Engineer: What stands out on this face of the target, the bacterial toxin Doc, is a helix aspartate that pairs with an arginine from the antibody's heavy chain. The binder is an antibody Fv, a heavy variable domain (HC) and a light one (LC), and residues are numbered sequentially along each chain as shown. Here are the sequences.

Target, Doc: MRYLSTKEIIKINAKVILRYSPGEMIGIKDANALDMAVKQPSQAVFNQELYPEVYEKVAILAINLAKKHPFHNGNKRTALVAMLLFLQLNNCSVAFSRQEAVDFIIMITTSSLDFDSLKSKITNYLRQTAIK

Starting binder: VH: EVQLQESGPSLVKPSQTLSLTCSVTGDSITIDRWNWIRKFPGNKLEYMGYIRYDGRTYYSPSLKSRISITRDTSKNQHYLQLNSVTSEDTATYYCASSRSPFFPSLLYWGQGTTLTVSS VL: DIVMTQSHKFMSTSVGHRVSITCKASQDIIDDLAWYQQKPGQSPKLLIYWASTRHTGVPDRFTGSGSGTDFTLTISNVQSEDLADYFCQQAYSPTFTFGGGTKLEIK

The two are predicted to dock like this:
């Protein structure tokens, strides 16, 4: 399993700001939130991974980046790009249209589901749309 | 705004193939799934299947051996074929659209077309 | 397939009253439940998606609730134009099955 590093996610955030919202401040707003987002996908208790499936791992990563706001700006686009890159690096491609990408961002930001329910919902959608 | 309309024959004989067309007008840029649904005389709705913007299809297992959903993107039309029909295939057929896997609800519906299978 | 059950095929009420229509899924579908209204001679119309989110233009007297396996559509202050069939549909996993429908009659 190839995980994204803190440095890689910071680079993704800078790139999405420069491309889609140039002029917005680049930088970390909440370092603890960023650390949690990076480390939670690999979290284990008693040598058992809490989130063994790749789709669960990327759902958790996306939720933490989009909703916990580790960056000043670009958190939602960073979540989308990080999720897709994580899948690609682990030989799991998701074929999102432009509209699917927009709808993903809208769904994750407007949902009132608790963390576990939102994770399960995203995991289910990624399984259905994945190209293995 | 998207508008859908079903068209095709109103009567088909048993063992023949049912063929229906869904014509789409309006701005469909936000639509990536095109679904077929039917309503039986007993007021029950049955989900039949879909075709995606990228051509991938899904068919209900109960219909999988008889159903085909295809499209012509240049005409903005989607097609339903159902082979080897029986009187149990008598229903009102709807095409309906949904945005994406994240918004799978059937947002736009055609007016429906009633098809009778009879000798 | 996920089986969707609407336990009441018919319900009757009066203008101004409140009615609740139930829908049960055979497995956990989180909040991926839609409600449709089909008035006589019309195509179905989307009322509610994500169990509780009203589609644009739907009056606020229509309320969706529930999650997991048990869902409810509540119509407050029922109006005569609410005479229709009401269907739930799971939108969680294909095949996207429908409930059997509940016909609301206004006496």
């Amino acid at each position: 399993m190839r995980y994204l590093s803190t440095k890689e996610i910071i680079k993704i955030n800078a790139k999405v700001i420069l491309r889609y919202s140039p002029g917005e401040m680049i930088g970390i707003k909440d370092a603890n939130a960023l650390d949690m987002a990076v480390k939670q996908p690999s979290q284990a208790v008693f040598n058992q991974e809490l989130y063994p499936e790749v789709y669960e791992k990327v759902a958790i990563l996306a939720i933490n980046l989009a909703k916990k706001h580790p960056f000043h700006n670009g958190n939602k686009r960073t979540a989308l790009v990080a999720m897709l890159l994580f899948l690609q690096l682990n030989n799991c491609s998701v074929a999102f249209s432009r509209q699917e990408a927009v709808d993903f961002i809208i769904m994750i930001t407007t949902s009132s589901l608790d963390f576990d329910s939102l994770k399960s919902k995203i995991t289910n959608y990624l399984r259905q749309t994945a190209i293995k | 705004e998207v508008q859908l309309q079903e068209s095709g024959p109103s009567l088909v004989k048993p063992s023949q193939t049912l063929s229906l067309t869904c014509s789409v007008t309006g701005d469909s840029i936000t639509i990536d799934r095109w679904n077929w649904i039917r309503k039986f005389p007993g007021n029950k709705l049955e989900y039949m299947g879909y075709i995606r913007y990228d051509g991938r299809t899904y068919y209900s297992p109960s219909l999988k051996s008889r159903i085909s959903i295809t499209r012509d993107t240049s005409k903005n039309q989607h097609y339903l074929q159902l082979n080897s029909v029986t009187s149990e295939d008598t229903a009102t057929y709807y095409c309906a659209s949904s945005r994406s896997p994240f918004f799978p609800s059937l947002l736009y519906w055609g007016q429906g077309t009633t098809l009778t299978v009879s000798s | 397939d996920i089986v969707m059950t609407q336990s009441h095929k018919f319900m009757s009420t009066s203008v101004g009253h409140r009615v609740s229509i139930t829908c049960k899924a055979s497995q956990d579908i989180i909040d991926d439940l839609a409600w449709y209204q089909q008035k006589p001679g019309q195509s179905p119309k989307l009322l509610i998606y994500w169990a509780s989110t009203r589609h644009t233009g739907v009056p606020d007297r229509f309320t969706g609730s529930g999650s997991g396996t048990d869902f409810t559509l509540t119509i407050s202050n029922v109006q005569s134009e609410d005479l229709a069939d009401y269907f739930c549909q799971q939108a969680y996993s294909p095949t996207f099955t429908f409930g059997g429908g509940t016909k609301l009659e206004i006496k």

Analyst: That aspartate is Asp103 of the target, and its partner is HC Arg99. Nearby, HC Arg52 pairs with target Glu100, and HC Phe102 lies against Phe96, Phe104, Met107 and Tyr125. The light chain covers the stretch from Leu113 to Gln128, with LC Asp31 and Asp32 both facing target Lys121. One caution covers everything that follows: the structures are modelled, and any effect on binding described here is computed, not measured.

Engineer: Start with the third light-chain CDR. Hypothetically, would LC Y92W make this binder worse at binding the target or better?

Analyst: Better, by prediction, so Trp92 joins the running best. Tyr92 lies against target Asn124, while its backbone hydrogen-bonds to Asn124 and Gln128. Trp92 keeps those backbone bonds and also reaches Ser120 and Lys121. The likely reason is size: a larger aromatic side chain covers more of the helix.

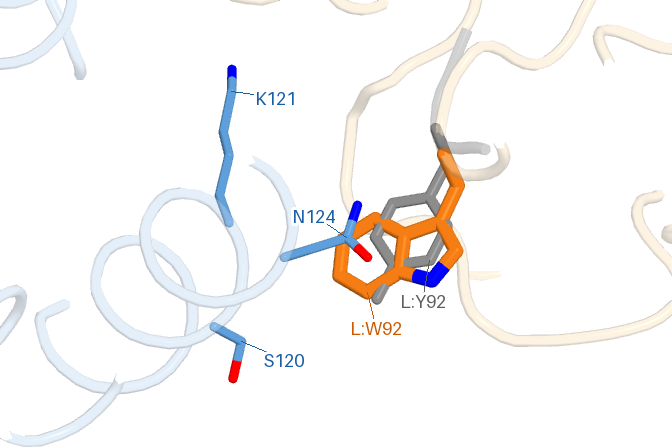
LC Y92W with target Ser120, Lys121 and Asn124; the old side chain is gray, the new one orange and the target's residues blue. These views use one predicted model apiece and draw its polar contacts as dashes; a bond that most other predictions lack is treated as absent in the text.

Engineer: Now three heavy-chain swaps together: HC Y53D/R99E/F102G. Could you give me your verdict: a help, a hindrance, or neither for binding the target?

Analyst: A severe hindrance, as modelled, and the running best stays put. None of the three new residues is placed with any confidence. Before the change, Tyr53 contacts Ser97 and bonds to the backbone there, Arg99 pairs with Asp103, and Phe102 fills a largely hydrophobic patch. Glu99 would set negative charge against Asp103, and Gly102 has no side chain to fill that patch. The design can't say which swap costs most.

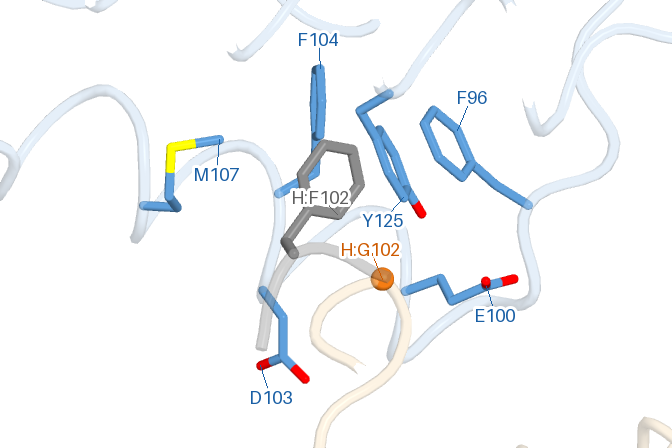
HC F102G with target Phe96, Glu100, Asp103, Phe104, Met107 and Tyr125.

Engineer: Then take that arginine alone, with a milder replacement. Any predicted binding penalty from HC R99H?

Analyst: Yes, a penalty is predicted, and Arg99 stays. The salt bridge to Asp103 disappears, and His99 makes only slight contact with Asp103 and Gln99. Histidine is shorter and often uncharged, so it is probably a weaker partner for an aspartate. Because this is a single swap, the loss belongs to this position.

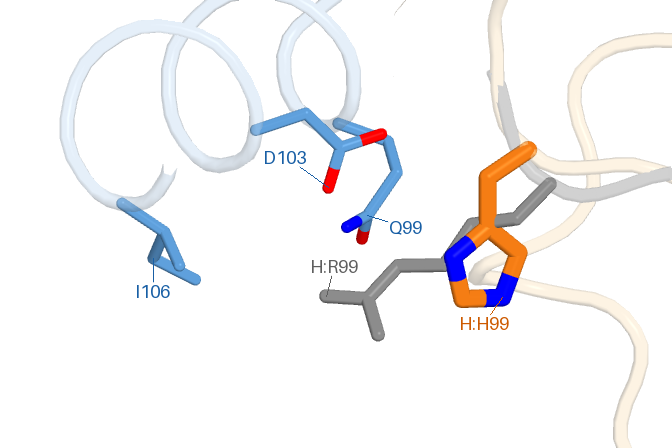
HC R99H with target Gln99, Asp103 and Ile106.

Engineer: Over to the second heavy-chain CDR. What happens to predicted affinity for the target when HC D54T is introduced?

Analyst: It holds steady, and the running best is unchanged. Neither Asp54 nor Thr54 has a lasting contact with the target, which fits the flat result. A hydrogen bond from HC Asp32 to target Ser97 drops out of the model, with no visible cost.

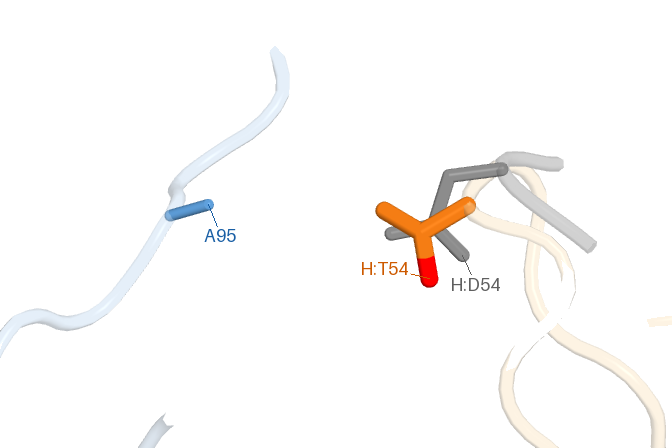
HC D54T with target Ala95.

Engineer: Another triple: HC D32Y/R99H/F103L. Hypothetically, worse at binding the target or better?

Analyst: Worse, the model expects, so none of it is kept. Tyr32 and His99 both end up against Gln99, and Leu103 still touches Asp103 but no longer Ile106. The Arg99 salt bridge is gone, and so is the one between HC Arg52 and Glu100. Losing Arg99 is enough to suggest a decline, since R99H alone is also predicted to hurt. What the other two swaps add can't be read from this design.

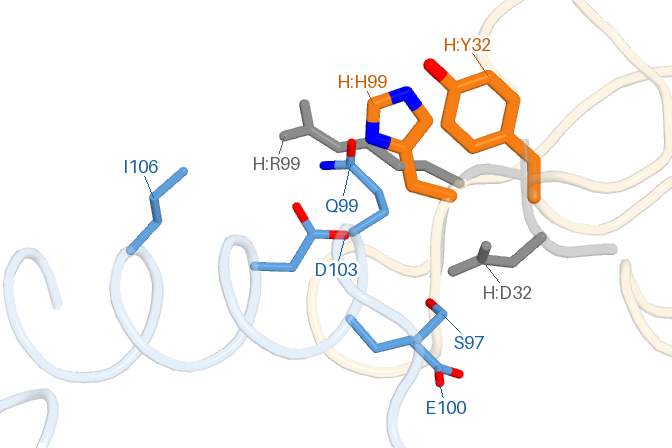
HC R99H and D32Y with target Ser97, Gln99, Glu100, Asp103 and Ile106.

Engineer: So isolate the first of them, in the first heavy-chain CDR. Your verdict on HC D32Y: a help, a hindrance, or neither?

Analyst: Neither, really, on the computed ranking, and Asp32 stays. Asp32 bonds to Ser97 but sits near Glu100, which carries the same charge. Tyr32 gives up the Ser97 bond and removes that like charge, then contacts and hydrogen-bonds to Gln99. Those changes may simply offset one another.

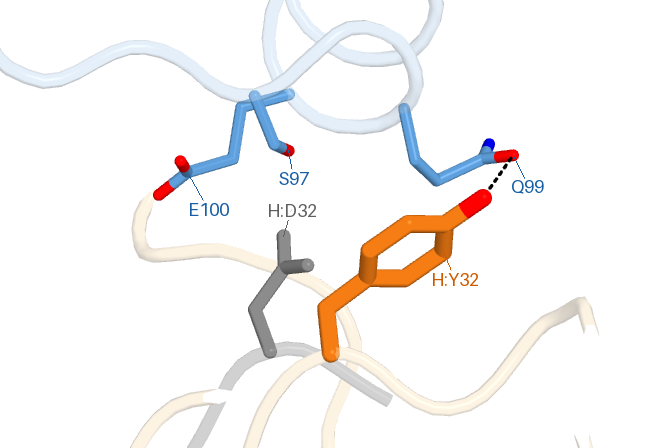
HC D32Y with target Ser97, Gln99 and Glu100.

Engineer: Next, a set across both chains: HC R99S/HC F103Y/LC W50Y. Any binding penalty expected?

Analyst: Yes, a predicted penalty, and the running best stands. Ser99 has no steady contact, which leaves Asp103 without its charged partner. Tyr103 makes only faint contact with Asp103, where Phe103 also reaches Ile106. On the light chain, Tyr50 keeps Met107 and gains Lys121, so its contacts give no sign of harm. The Arg99 loss is the likeliest contributor, though the set doesn't prove it.

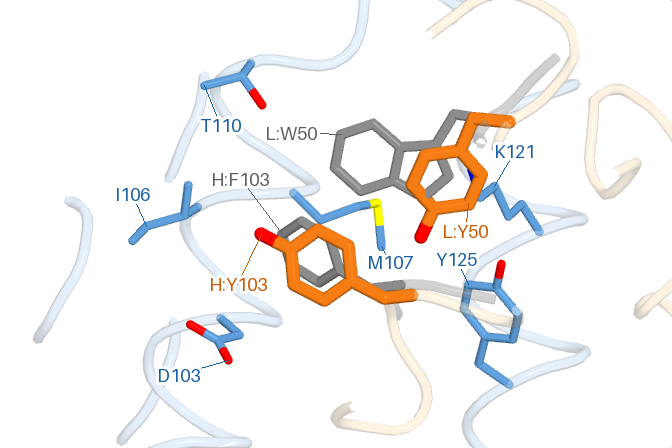
LC W50Y and HC F103Y with target Asp103, Ile106, Met107, Thr110, Lys121 and Tyr125.

Engineer: Back to the first heavy-chain CDR for a small one. What happens to affinity when HC T30S goes in?

Analyst: Affinity is predicted to hold steady, so Thr30 remains. It rests on Gln99, while Ser30 makes only light contact there. The swap removes one methyl group at what looks like a minor contact.

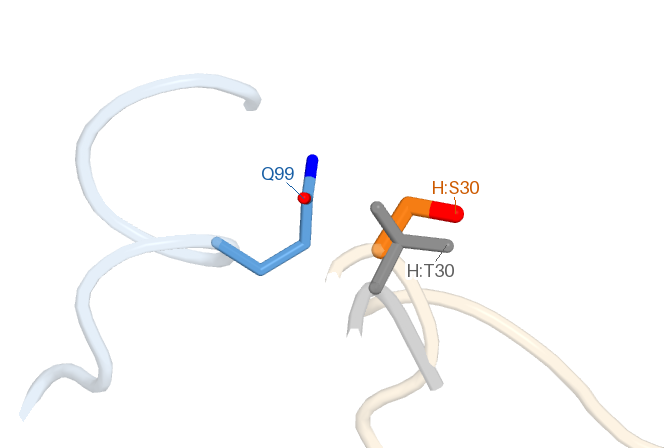
HC T30S with target Gln99.

Engineer: Now HC F103R/LC D32V/LC W92Q. Hypothetically, would these make the binder worse or better?

Analyst: Worse, as computed, and all three are dropped. Gln92 keeps its backbone bonds and Asn124, but loses Ser120 and Lys121. Val32 still touches Lys121 but can't form the salt bridge that Asp32 makes. Arg103 stays near Asp103 and loses Ile106. Reversing the gain at LC 92 may matter, but the three effects aren't separated.

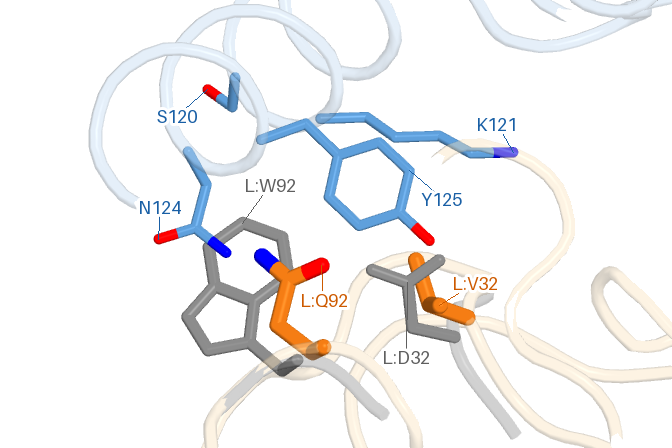
LC W92Q and D32V with target Ser120, Lys121, Asn124 and Tyr125.

Engineer: A different trio: HC T30N/LC D32S/LC T53R. A help, a hindrance, or neither?

Analyst: A help, by prediction, and all three enter the running best. Ser32 trades the salt bridge with Lys121 for a hydrogen bond to Tyr125. Asn30 only grazes Arg98 and Gln99, and Arg53 lightly touches Thr110, where Thr53 has no steady contact. LC Asp31 can still pair with Lys121, which may be why losing the second acid is tolerated. No single swap can claim the gain.

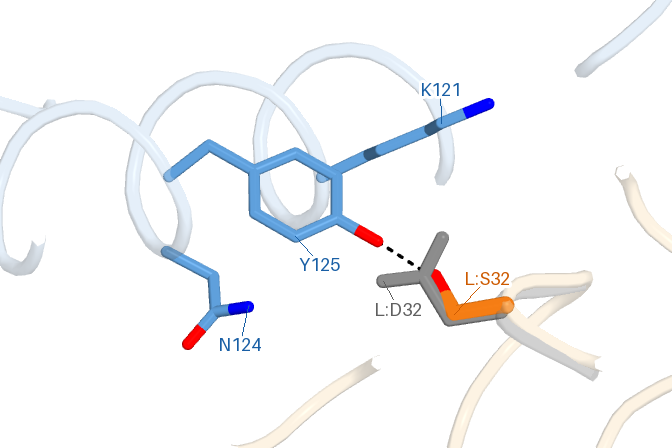
LC D32S with target Lys121, Asn124 and Tyr125.

Engineer: With those carried forward, any predicted binding penalty from HC Y58F?

Analyst: None, and no bonus either; Tyr58 stays. The swap removes a hydroxyl from a side chain that has no steady contact with the target before or after, so a flat result is unsurprising.

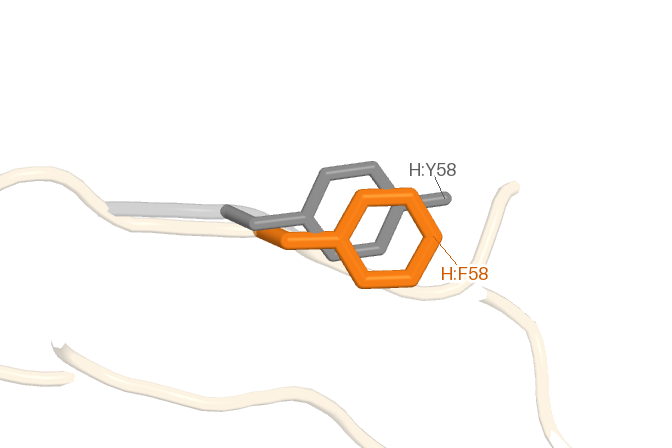
HC Y58F, with no target residue close enough to be drawn.

Engineer: Into the third heavy-chain CDR, then. What happens to affinity when HC P101I is introduced?

Analyst: Affinity rises, according to the prediction, and Ile101 becomes part of the running best. Pro101 contacts Glu100, Tyr125 and Thr129. Ile101 keeps Glu100 and Thr129 and exchanges Tyr125 for Gln128, while neighbouring HC Ser100 gains contact with Gln99. Isoleucine's longer, flexible side chain may fit this spot better, and as a single swap it earns the credit.

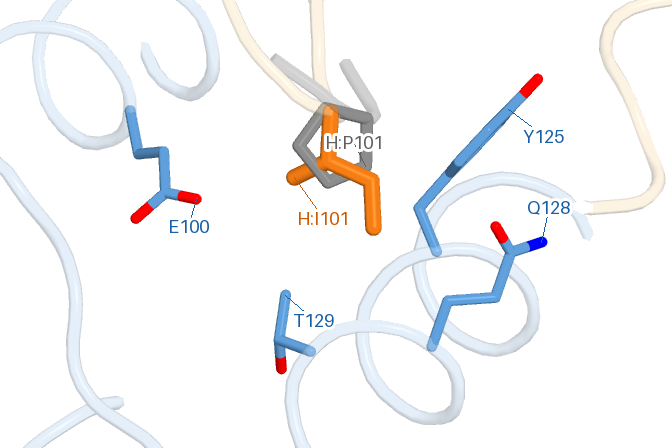
HC P101I with target Glu100, Tyr125, Gln128 and Thr129.

Engineer: Right beside it, HC F102Y. Hypothetically, worse or better?

Analyst: Neither better nor worse, as modelled, so Phe102 is kept. Tyr102 still lies against Phe96, Glu100, Asp103, Phe104 and Tyr125. It loses Met107 and Thr129 and picks up Leu126. The aromatic ring is preserved, which probably explains why so little changes.

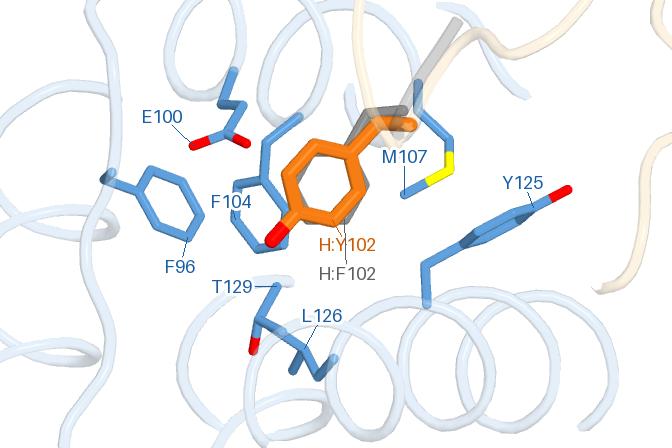
HC F102Y with target Phe96, Glu100, Phe104, Met107, Tyr125, Leu126 and Thr129.

Engineer: And at the light chain's edge, your verdict on LC P94L?

Analyst: Neither a help nor a hindrance, on the prediction, and Pro94 stays. Leu94 keeps the contact with Gln128 and adds Ile131. That extra hydrophobic contact doesn't translate into a better ranking, and the contacts don't say why.

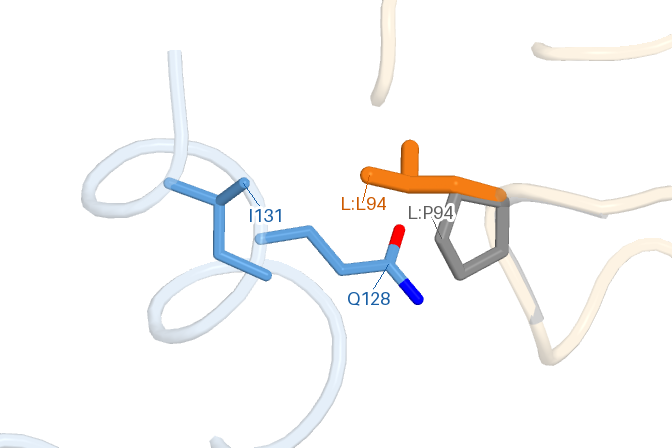
LC P94L with target Gln128 and Ile131.

Engineer: HC Phe103 has only changed in company so far. Any binding penalty from HC F103M by itself?

Analyst: None predicted, and no bonus; Phe103 remains. Both residues contact Asp103, and HC Phe102 gains Leu126. Methionine is also large and hydrophobic, so this position doesn't seem to need a ring.

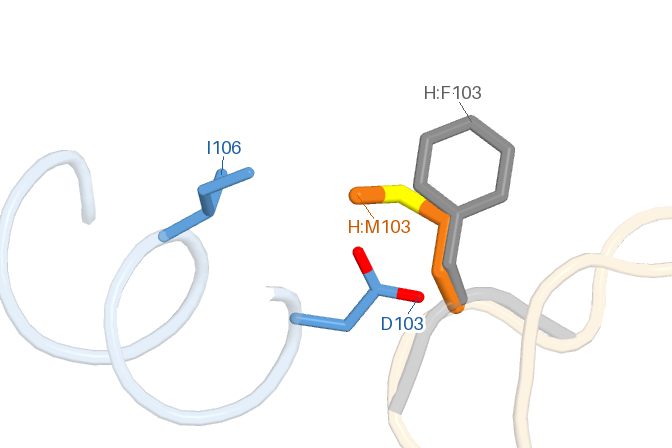
HC F103M with target Asp103 and Ile106.

Engineer: One more triple: HC I29V/I101R/F102L. What happens to affinity for the target?

Analyst: It falls sharply in the prediction, and the running best holds. Leu102 keeps Asp103, Phe104 and Tyr125 but loses Phe96, Glu100, Met107 and Thr129. Arg101 bonds to Gln128 and touches Tyr125, yet gives up Glu100 and Thr129. Val29 loses a faint contact with Arg98. Leucine's lack of a ring is a plausible part of the damage, but the swaps come as a set.

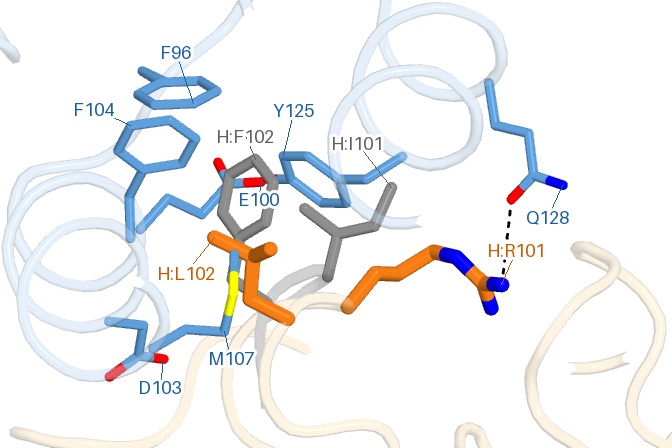
HC F102L and I101R with target Phe96, Glu100, Asp103, Phe104, Met107, Tyr125 and Gln128.

Engineer: Last, LC A91V. Hypothetically, worse at binding the target or better?

Analyst: Neither, by the computed ranking, so Ala91 stays. The contact here is a backbone hydrogen bond to Tyr125, and Val91 keeps it. A modest change of side chain leaves that bond available.

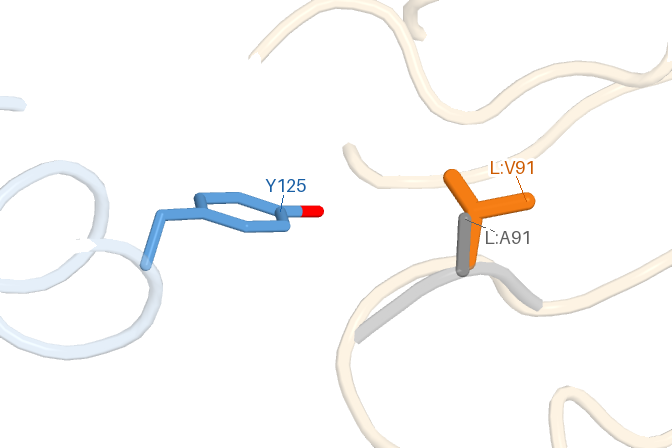
LC A91V with target Tyr125.

Engineer: So which design finishes on top?

Analyst: The one carrying LC Y92W, HC T30N, LC D32S, LC T53R and HC P101I. It is predicted to be far better than the starting binder.

Final binder: VH: EVQLQESGPSLVKPSQTLSLTCSVTGDSINIDRWNWIRKFPGNKLEYMGYIRYDGRTYYSPSLKSRISITRDTSKNQHYLQLNSVTSEDTATYYCASSRSIFFPSLLYWGQGTTLTVSS VL: DIVMTQSHKFMSTSVGHRVSITCKASQDIIDSLAWYQQKPGQSPKLLIYWASRRHTGVPDRFTGSGSGTDFTLTISNVQSEDLADYFCQQAWSPTFTFGGGTKLEIK

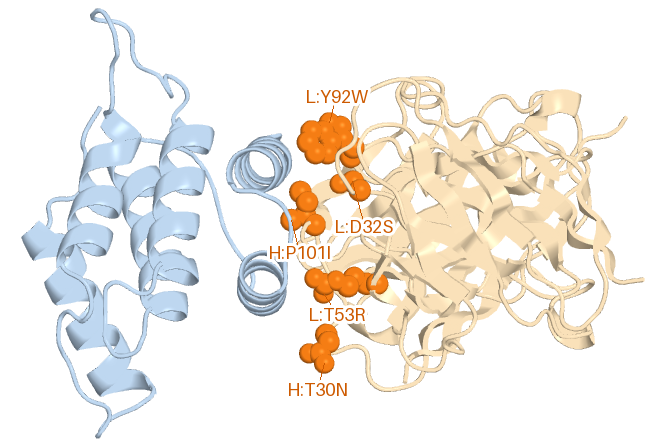
The whole final complex, with the target pale blue, the binder pale orange, and the side chains that differ from the start shown as orange spheres.

Engineer: What does this target want from a binder, then?

Analyst: The predictions favor a positive charge facing Asp103. HC Arg99 fills that role, histidine alone is worse, and every set that replaces this arginine also ranks lower. Next to it, HC 102 favors an aromatic residue against Phe96, Phe104, Met107 and Tyr125. Phenylalanine and tyrosine rank alike, while glycine and leucine appear only in sets that fall badly.

HC 101 favors isoleucine over proline, beside Glu100, Gln128 and Thr129. Arginine there belongs to a failing set, so its own effect is unknown. On the light chain, position 92 favors a broad aromatic: tryptophan beats tyrosine along Ser120, Lys121 and Asn124, and glutamine appears only in a poorer set.

Engineer: And the less certain positions?

Analyst: LC Ser32, LC Arg53 and HC Asn30 arrive together, so their shares of the gain remain open. Keeping LC Asp31 opposite Lys121 looks sensible, though it is never varied. HC 103 accepts methionine, and HC 32, HC 54, HC 58, LC 91 and LC 94 each tolerate the one single swap tried there. What to avoid, on these predictions, is removing the positive charge opposite Asp103, and, with less certainty, losing the ring at HC 102.